Changing a minibinder against a Vibrio antitoxin domain

The binder covers a largely helical surface, with adjoining loops, on an antitoxin Xre/MbcA/ParS toxin-binding domain-containing protein from Vibrio. It is a 78-residue minibinder with two helices joined by a long loop. All structures and binding outcomes here are computed, not measured.

Target sequence: MSNPASETSLKGLKTSLEILKRWGINDSQALSILNISSAELEQLPSSKVSSEQLVRTSCILNIHAALRTLFNNQSNVYGFMTMQNHSSFFEGRTPLSFIASGELDALEQVAEHLTALSIGN

Starting binder: MSAREAFLIAIQINIYMFEEFEKTDGSSSGDPPPNPDLPFEEPLTPEQRKRREIRKRLLRIASRLFRRNAPATLSDLN

Each variant is made from, and compared with, the baseline, the best design so far. Changed residues always belong to the binder.

What happens with valine in place of Phe7, arginine in place of Asp37, glutamate in place of Arg60 and proline in place of Leu77? The first three touch target Val55, His86 and Ile119, respectively. The combination is predicted to be damaging. Val7 shifts to target Leu54, and positions 37 and 60 lose contact, but no single change can be blamed.

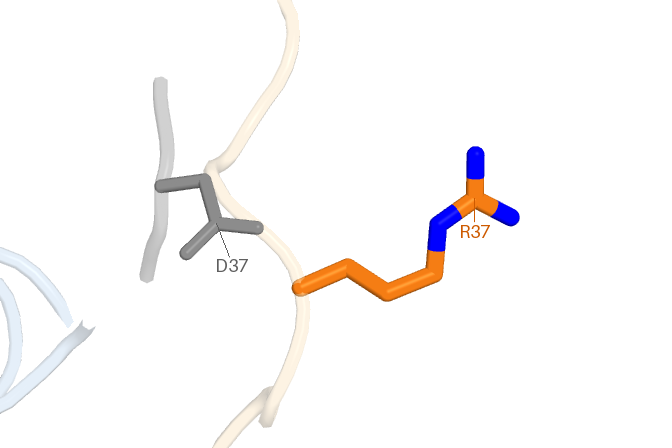
Arginine (orange) in place of Asp37 (gray), with the old binder overlaid on the new pose and no target residue (blue elsewhere) near enough to draw. Throughout, dashed lines are the polar contacts of just the one model drawn; only those that persist from model to model count as bonds in the text.

What about leucine in place of Glu22 and proline in place of Leu77? Glu22 forms a salt bridge with target Arg22 and a hydrogen bond to target Tyr78. The pair is predicted to be tolerated, making little difference, so the baseline stays. Leu22 only grazes the arginine, suggesting those polar links are dispensable.

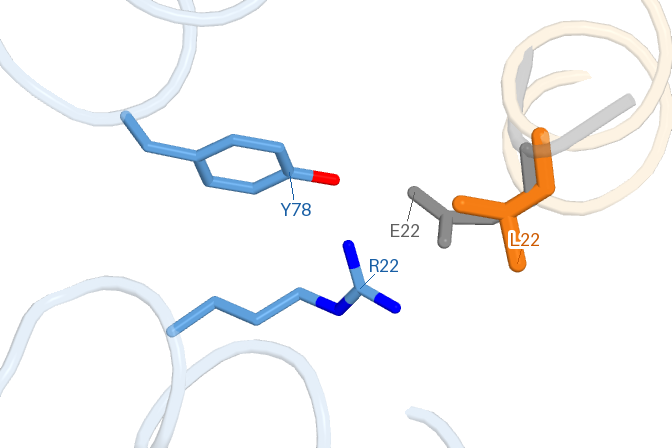
Leucine in place of Glu22, with target Arg22 and Tyr78.

How does the binder take tyrosine in place of Ile11 and glutamine in place of Ser27? Ile11, on the first helix, rests against target Thr8, Ser58 and Leu61. This variant is predicted to be damaging. Tyr11 also reaches target Ser9, Gly12, Leu54 and Thr57, but its ring may crowd a site suited to smaller side chains.

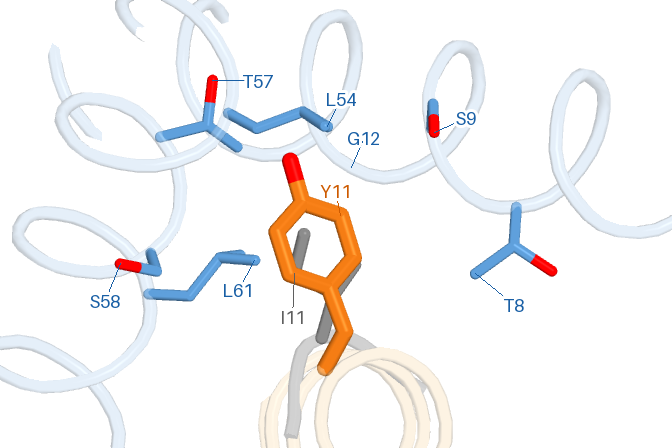
Tyrosine in place of Ile11, with target Thr8, Gly12, Ser58 and Leu61.

What follows from tryptophan in place of Leu8, histidine in place of Leu59 and threonine in place of Leu74? Leu8 touches target Ala5, Thr8 and Ser9, while Leu59, on the second helix, meets target Ala65, Ala66, Thr69 and Thr115. The set is predicted to be severely damaging. His59 hydrogen-bonds to target Ser118, and binder Ile11 loses target Ser58 and Leu61. Bulk at 8 or polarity at 59 may disturb the fit.

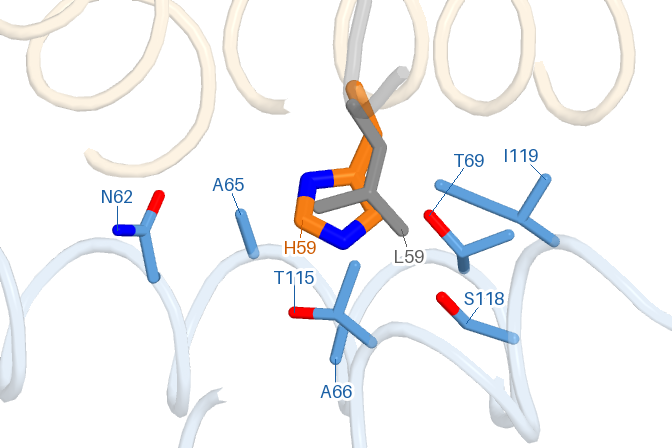
Histidine in place of Leu59, with target Ala65, Ala66, Thr115 and Ser118.

How does leucine in place of Glu22 fare alongside threonine in place of Pro33? Glu22 pairs with target Arg22, and Pro33 skims target Ser75 and Asn76. The changes are predicted to be tolerated and are not kept. The salt bridge disappears again, perhaps cheaply because water competes for such charges.

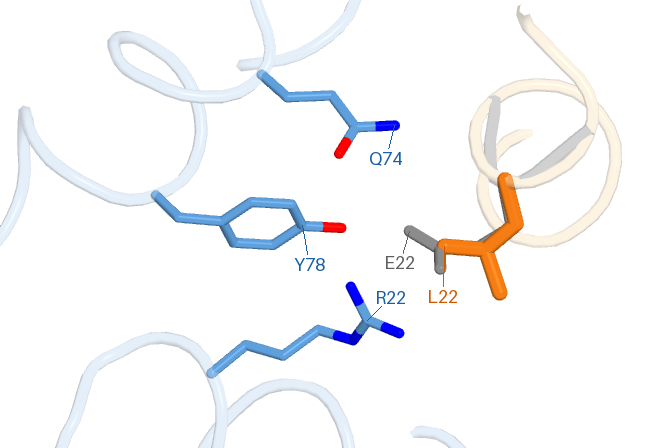
Leucine in place of Glu22, with target Arg22, Gln74 and Tyr78.

What comes of tyrosine in place of Phe21, serine in place of Thr24, glycine in place of Asp25 and alanine in place of Pro71? Phe21 lies against target Arg68, Gln74, Val77 and Tyr78. The variant is predicted to be tolerated, leaving the baseline unchanged. Tyr21 keeps the same partners, probably because the ring shape is preserved.

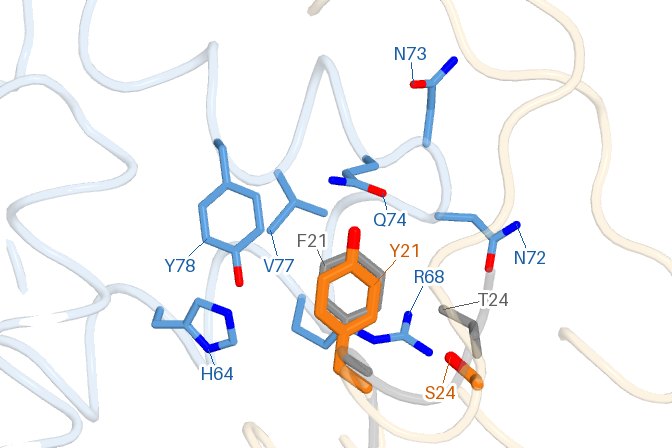
Tyrosine in place of Phe21 and serine in place of Thr24, with target Arg68, Gln74, Val77 and Tyr78.

What about glycine in place of Ser27, histidine in place of Asp37, aspartate in place of Glu41 and alanine in place of Arg60? The last three touch target His86, Phe71 and Ile119, respectively. These changes are predicted to be tolerated and are set aside. Ala60 retains its partner while positions 37 and 41 disengage, suggesting they contribute little in this baseline.

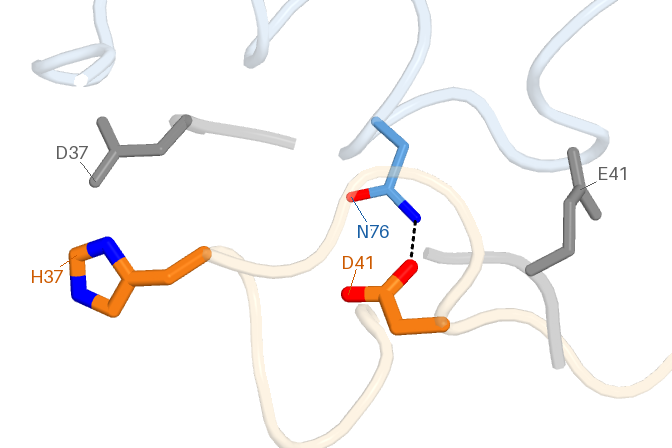
Aspartate in place of Glu41 and histidine in place of Asp37, with the old binder overlaid and target Asn76.

What happens with threonine in place of Gly30, glutamate in place of Pro39, lysine in place of Leu59 and valine in place of Arg67? Pro39 touches target Phe71, and Leu59 covers target Ala65 and Ala66. Together they are predicted to be damaging. Glu39 loses contact, while Lys59 hydrogen-bonds to target Asn62 and Thr115, which may not repay burying a charge.

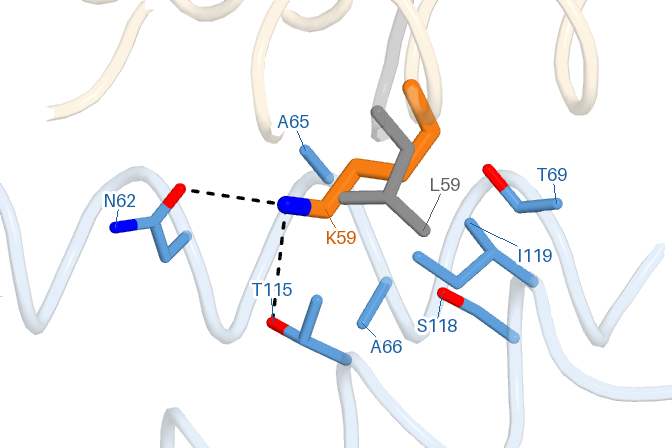
Lysine in place of Leu59, with target Asn62, Ala65, Ala66 and Thr115.

How do serine in place of Leu8, Asp31 and Leu77, and isoleucine in place of Pro36, fare? Leu8 meets target Ala5, Thr8 and Ser9, and the Pro36 backbone hydrogen-bonds to target Asn85. The set is predicted to be tolerated, and the baseline stands. Ser8 keeps only target Ala5, though a new salt bridge between binder Glu20 and target Arg68 may compensate.

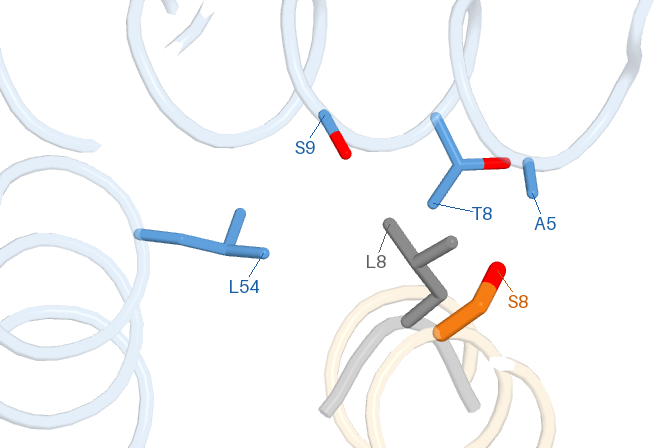
Serine in place of Leu8, with target Ala5, Thr8 and Ser9.

What follows from phenylalanine in place of Pro33 and histidine in place of Phe66? Pro33 is peripheral, while Phe66 rests on target Ser58, Cys59 and Glu108. The pair is predicted to be advantageous and becomes the baseline. Phe33 finds no lasting partner, whereas His66 hydrogen-bonds to target Ser58 and Glu108. A polar ring plausibly suits these neighbors, though its effect is not isolated.

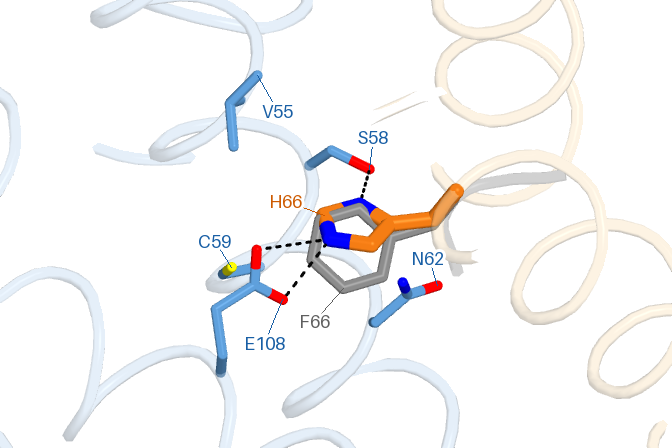
Histidine in place of Phe66, with target Ser58, Cys59 and Glu108.

What about valine in place of Leu38, aspartate in place of Arg52, alanine in place of Arg55 and serine in place of Asp76? Both arginines touch target Thr69, and Arg55 hydrogen-bonds to the backbone of target Arg68. This combination is predicted to be severely damaging. Asp52 and Ala55 hardly reach the target, so lost packing may outweigh any relief of repulsion between arginines.

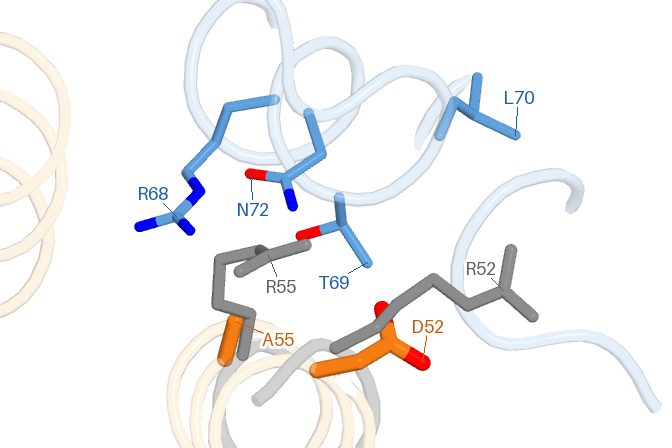
Alanine in place of Arg55 and aspartate in place of Arg52, with target Arg68 and Thr69.

What comes of leucine in place of Asn14, glutamate in place of Arg51, phenylalanine in place of His66 and proline in place of Ala70? Asn14 hydrogen-bonds to target Asn62, and His66 to target Ser58 and Glu108. The variant is predicted to be tolerated and is not adopted. Those bonds vanish, while Leu14 lies against target Leu61 and Asn62. Either the other changes compensate or histidine matters less than it seemed to.

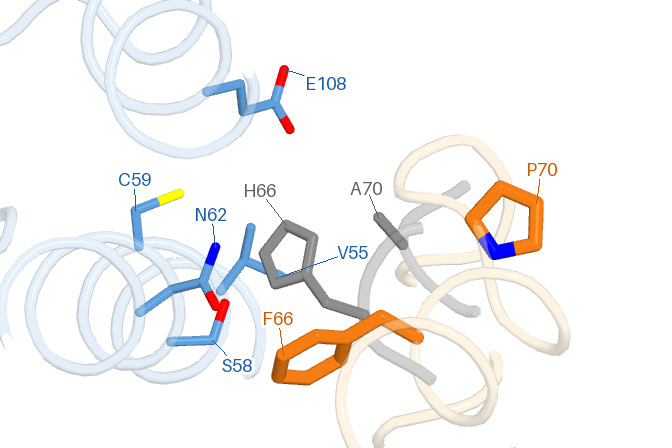
Phenylalanine in place of His66 and proline in place of Ala70, with target Ser58 and Glu108.

How does the loop take valine in place of Leu38 and methionine in place of Phe40? Leu38 brushes target Phe80 and Leu117, and Phe40 has no stable partner. The pair is predicted to be tolerated, and the baseline holds. Neither new residue engages the target, which probably explains the indifference.

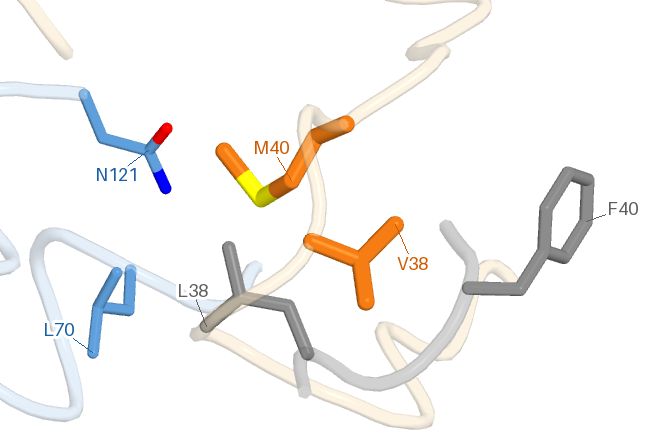
Valine in place of Leu38 and methionine in place of Phe40, with the old binder overlaid and target Leu70 and Asn121.

What happens with valine in place of Ile11, serine in place of Pro32, and asparagine in place of Phe40 and Leu44? Ile11 now touches target Leu54, Ser58 and Leu61, and the others make faint contact at most. The changes are predicted to be tolerated and are not retained. Val11 touches only target Thr8, but hydrogen bonds from Asn40 to target Asn76 and Asn44 to target Asn72 may offset that.

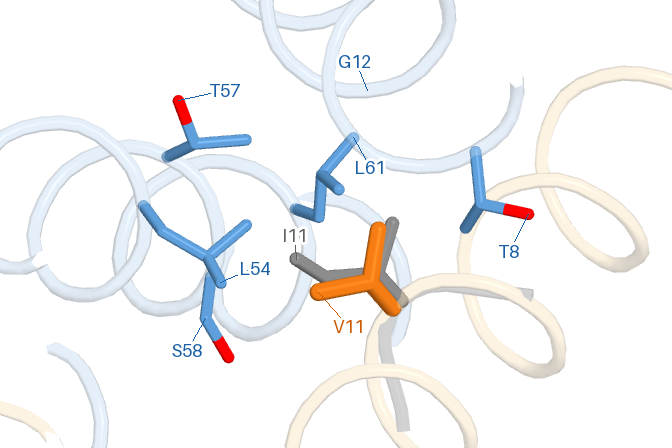
Valine in place of Ile11, with target Thr8, Leu54, Ser58 and Leu61.

What about glycine in place of Ser27, valine in place of Thr73 and leucine in place of Asp76? Thr73 sits against target Ser51 and Val55, and Asp76 grazes that serine. This set is predicted to be advantageous and is carried forward. Val73 keeps those partners and adds a backbone hydrogen bond to the serine. Its nonpolar side chain may better suit target Val55, though the other changes could contribute.

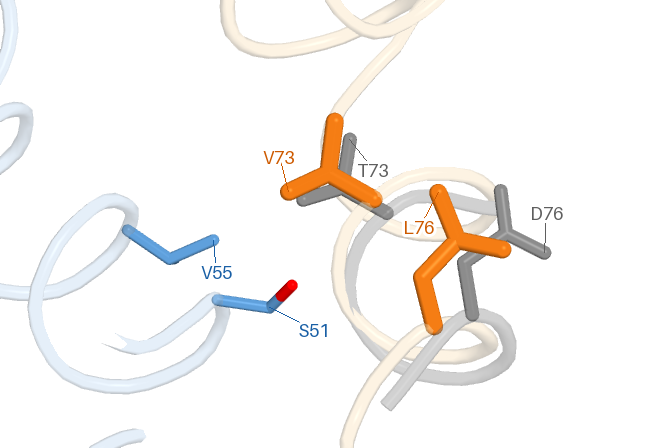
Valine in place of Thr73 and leucine in place of Asp76, with target Ser51 and Val55.

What follows from valine in place of Phe7, leucine in place of Met17, lysine in place of Ser29 and alanine in place of Pro34? Phe7 covers target Leu54, Val55 and Ser58, and Met17 meets target Ala65. The variant is predicted to be advantageous, making it the baseline. Val7 keeps only target Leu54, while binder Arg4 gains target Val49 and Leu54. The helix may settle differently, but Val7 also appears in an earlier damaging set, so the cause is unclear.

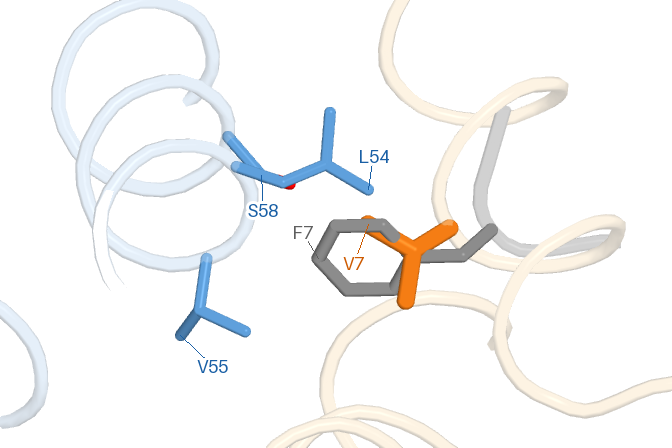
Valine in place of Phe7, with target Leu54, Val55 and Ser58.

How do tyrosine in place of Ile11 and Glu41, tryptophan in place of Phe21, and threonine in place of Asn78 fare? Ile11 nestles by target Leu61 and Phe21 by target Tyr78. Glu41 now hydrogen-bonds to target Asn72, Asn73 and Asn76, and Asn78 to target Ser51. The combination is predicted to be severely damaging. Positions 41 and 78 disengage, Trp21 retains only target Arg68, and Tyr11 may again crowd its site.

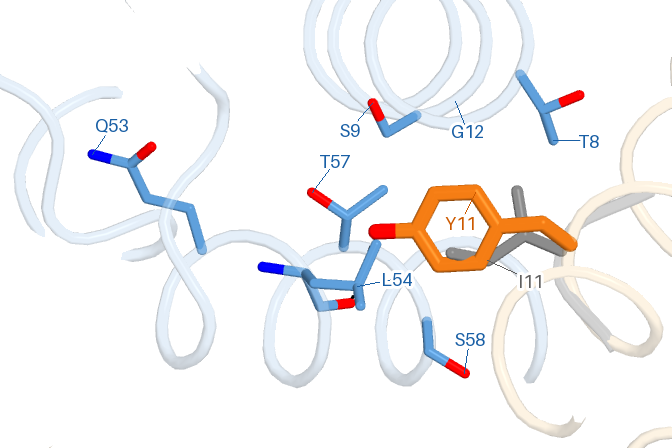
Tyrosine in place of Ile11, with target Thr8, Gly12, Leu54 and Ser58.

What comes of proline in place of Asp25, lysine in place of Glu41 and phenylalanine in place of Leu74? Asp25 touches target Gln74, Glu41 the target's asparagines, and Leu74 target Glu52 and Val55. Together the changes are predicted to be damaging. Phe74 moves to target Leu104 and Glu108, while Pro25 and Lys41 lose contact. Losing the glutamate's hydrogen bonds is one plausible cause.

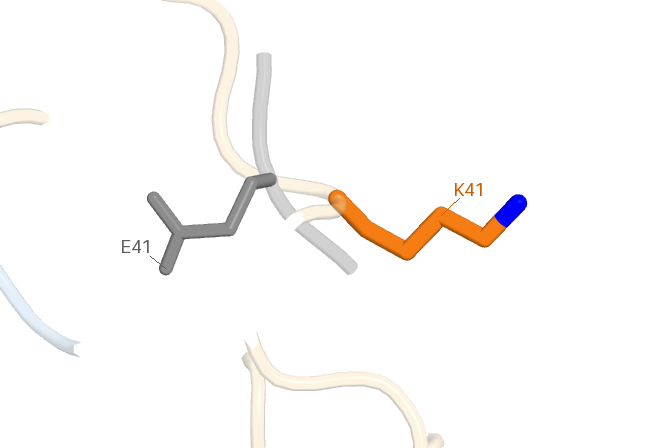
Lysine in place of Glu41, with the old binder overlaid and no target residue near enough to draw.

What happens with leucine in place of Phe18, alanine in place of Arg55 and histidine in place of Val73? Phe18 meets target Thr15, Ile19 and His64, Arg55 target Arg68, and Val73 target Ser51 and Val55. This variant is predicted to be damaging. Leu18 reaches only target His64 and Ala65, Ala55 skims target Thr69, and His73 disengages, so thinner packing at any of these sites may be responsible.

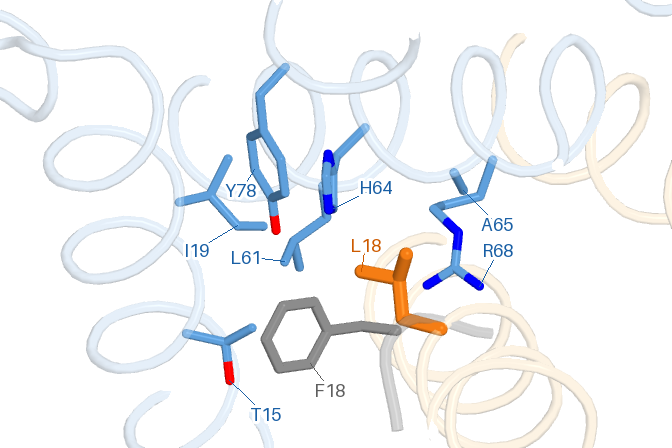
Leucine in place of Phe18, with target Thr15, Ile19, His64 and Ala65.

The best design carries Val7, Leu17, Gly27, Lys29, Phe33, Ala34, His66, Val73 and Leu76. Together these changes are predicted to be strongly advantageous over the start, with a confidently modelled interface.

Final binder: MSAREAVLIAIQINIYLFEEFEKTDGGSKGDPFANPDLPFEEPLTPEQRKRREIRKRLLRIASRLHRRNAPAVLSLLN

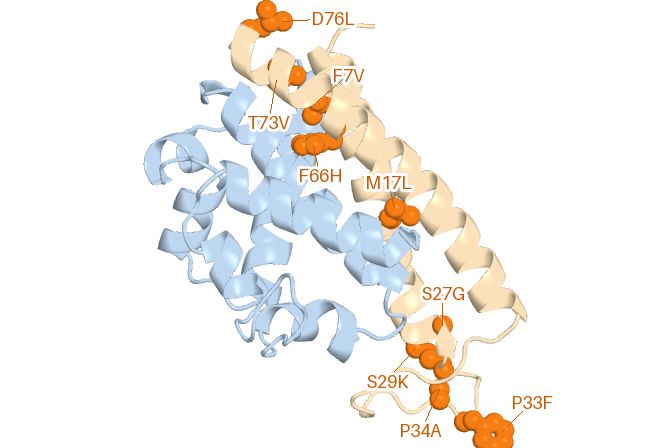
The whole final complex, with the target pale blue, the binder pale orange and changed side chains as orange spheres.

The predictions favor a binder whose two helices present well-fitted, mostly nonpolar side chains. The first helix does best with a modest aliphatic residue at 11 near target Leu61, phenylalanine at 18 near target Ile19, and phenylalanine or tyrosine at 21 near target Tyr78. On the second, the favored designs have arginine at 55 beside target Arg68, leucine at 59 over target Ala65 and Ala66, histidine or phenylalanine at 66 by target Ser58, and valine at 73 against target Val55. In the loop, glutamate at 41 appears worth keeping once it engages the target's asparagines.

The predictions disfavor tyrosine at 11, tryptophan at 21, alanine at 55 and histidine or lysine at 59, even where new hydrogen bonds form. Because every variant combines changes, each of these preferences remains an inference.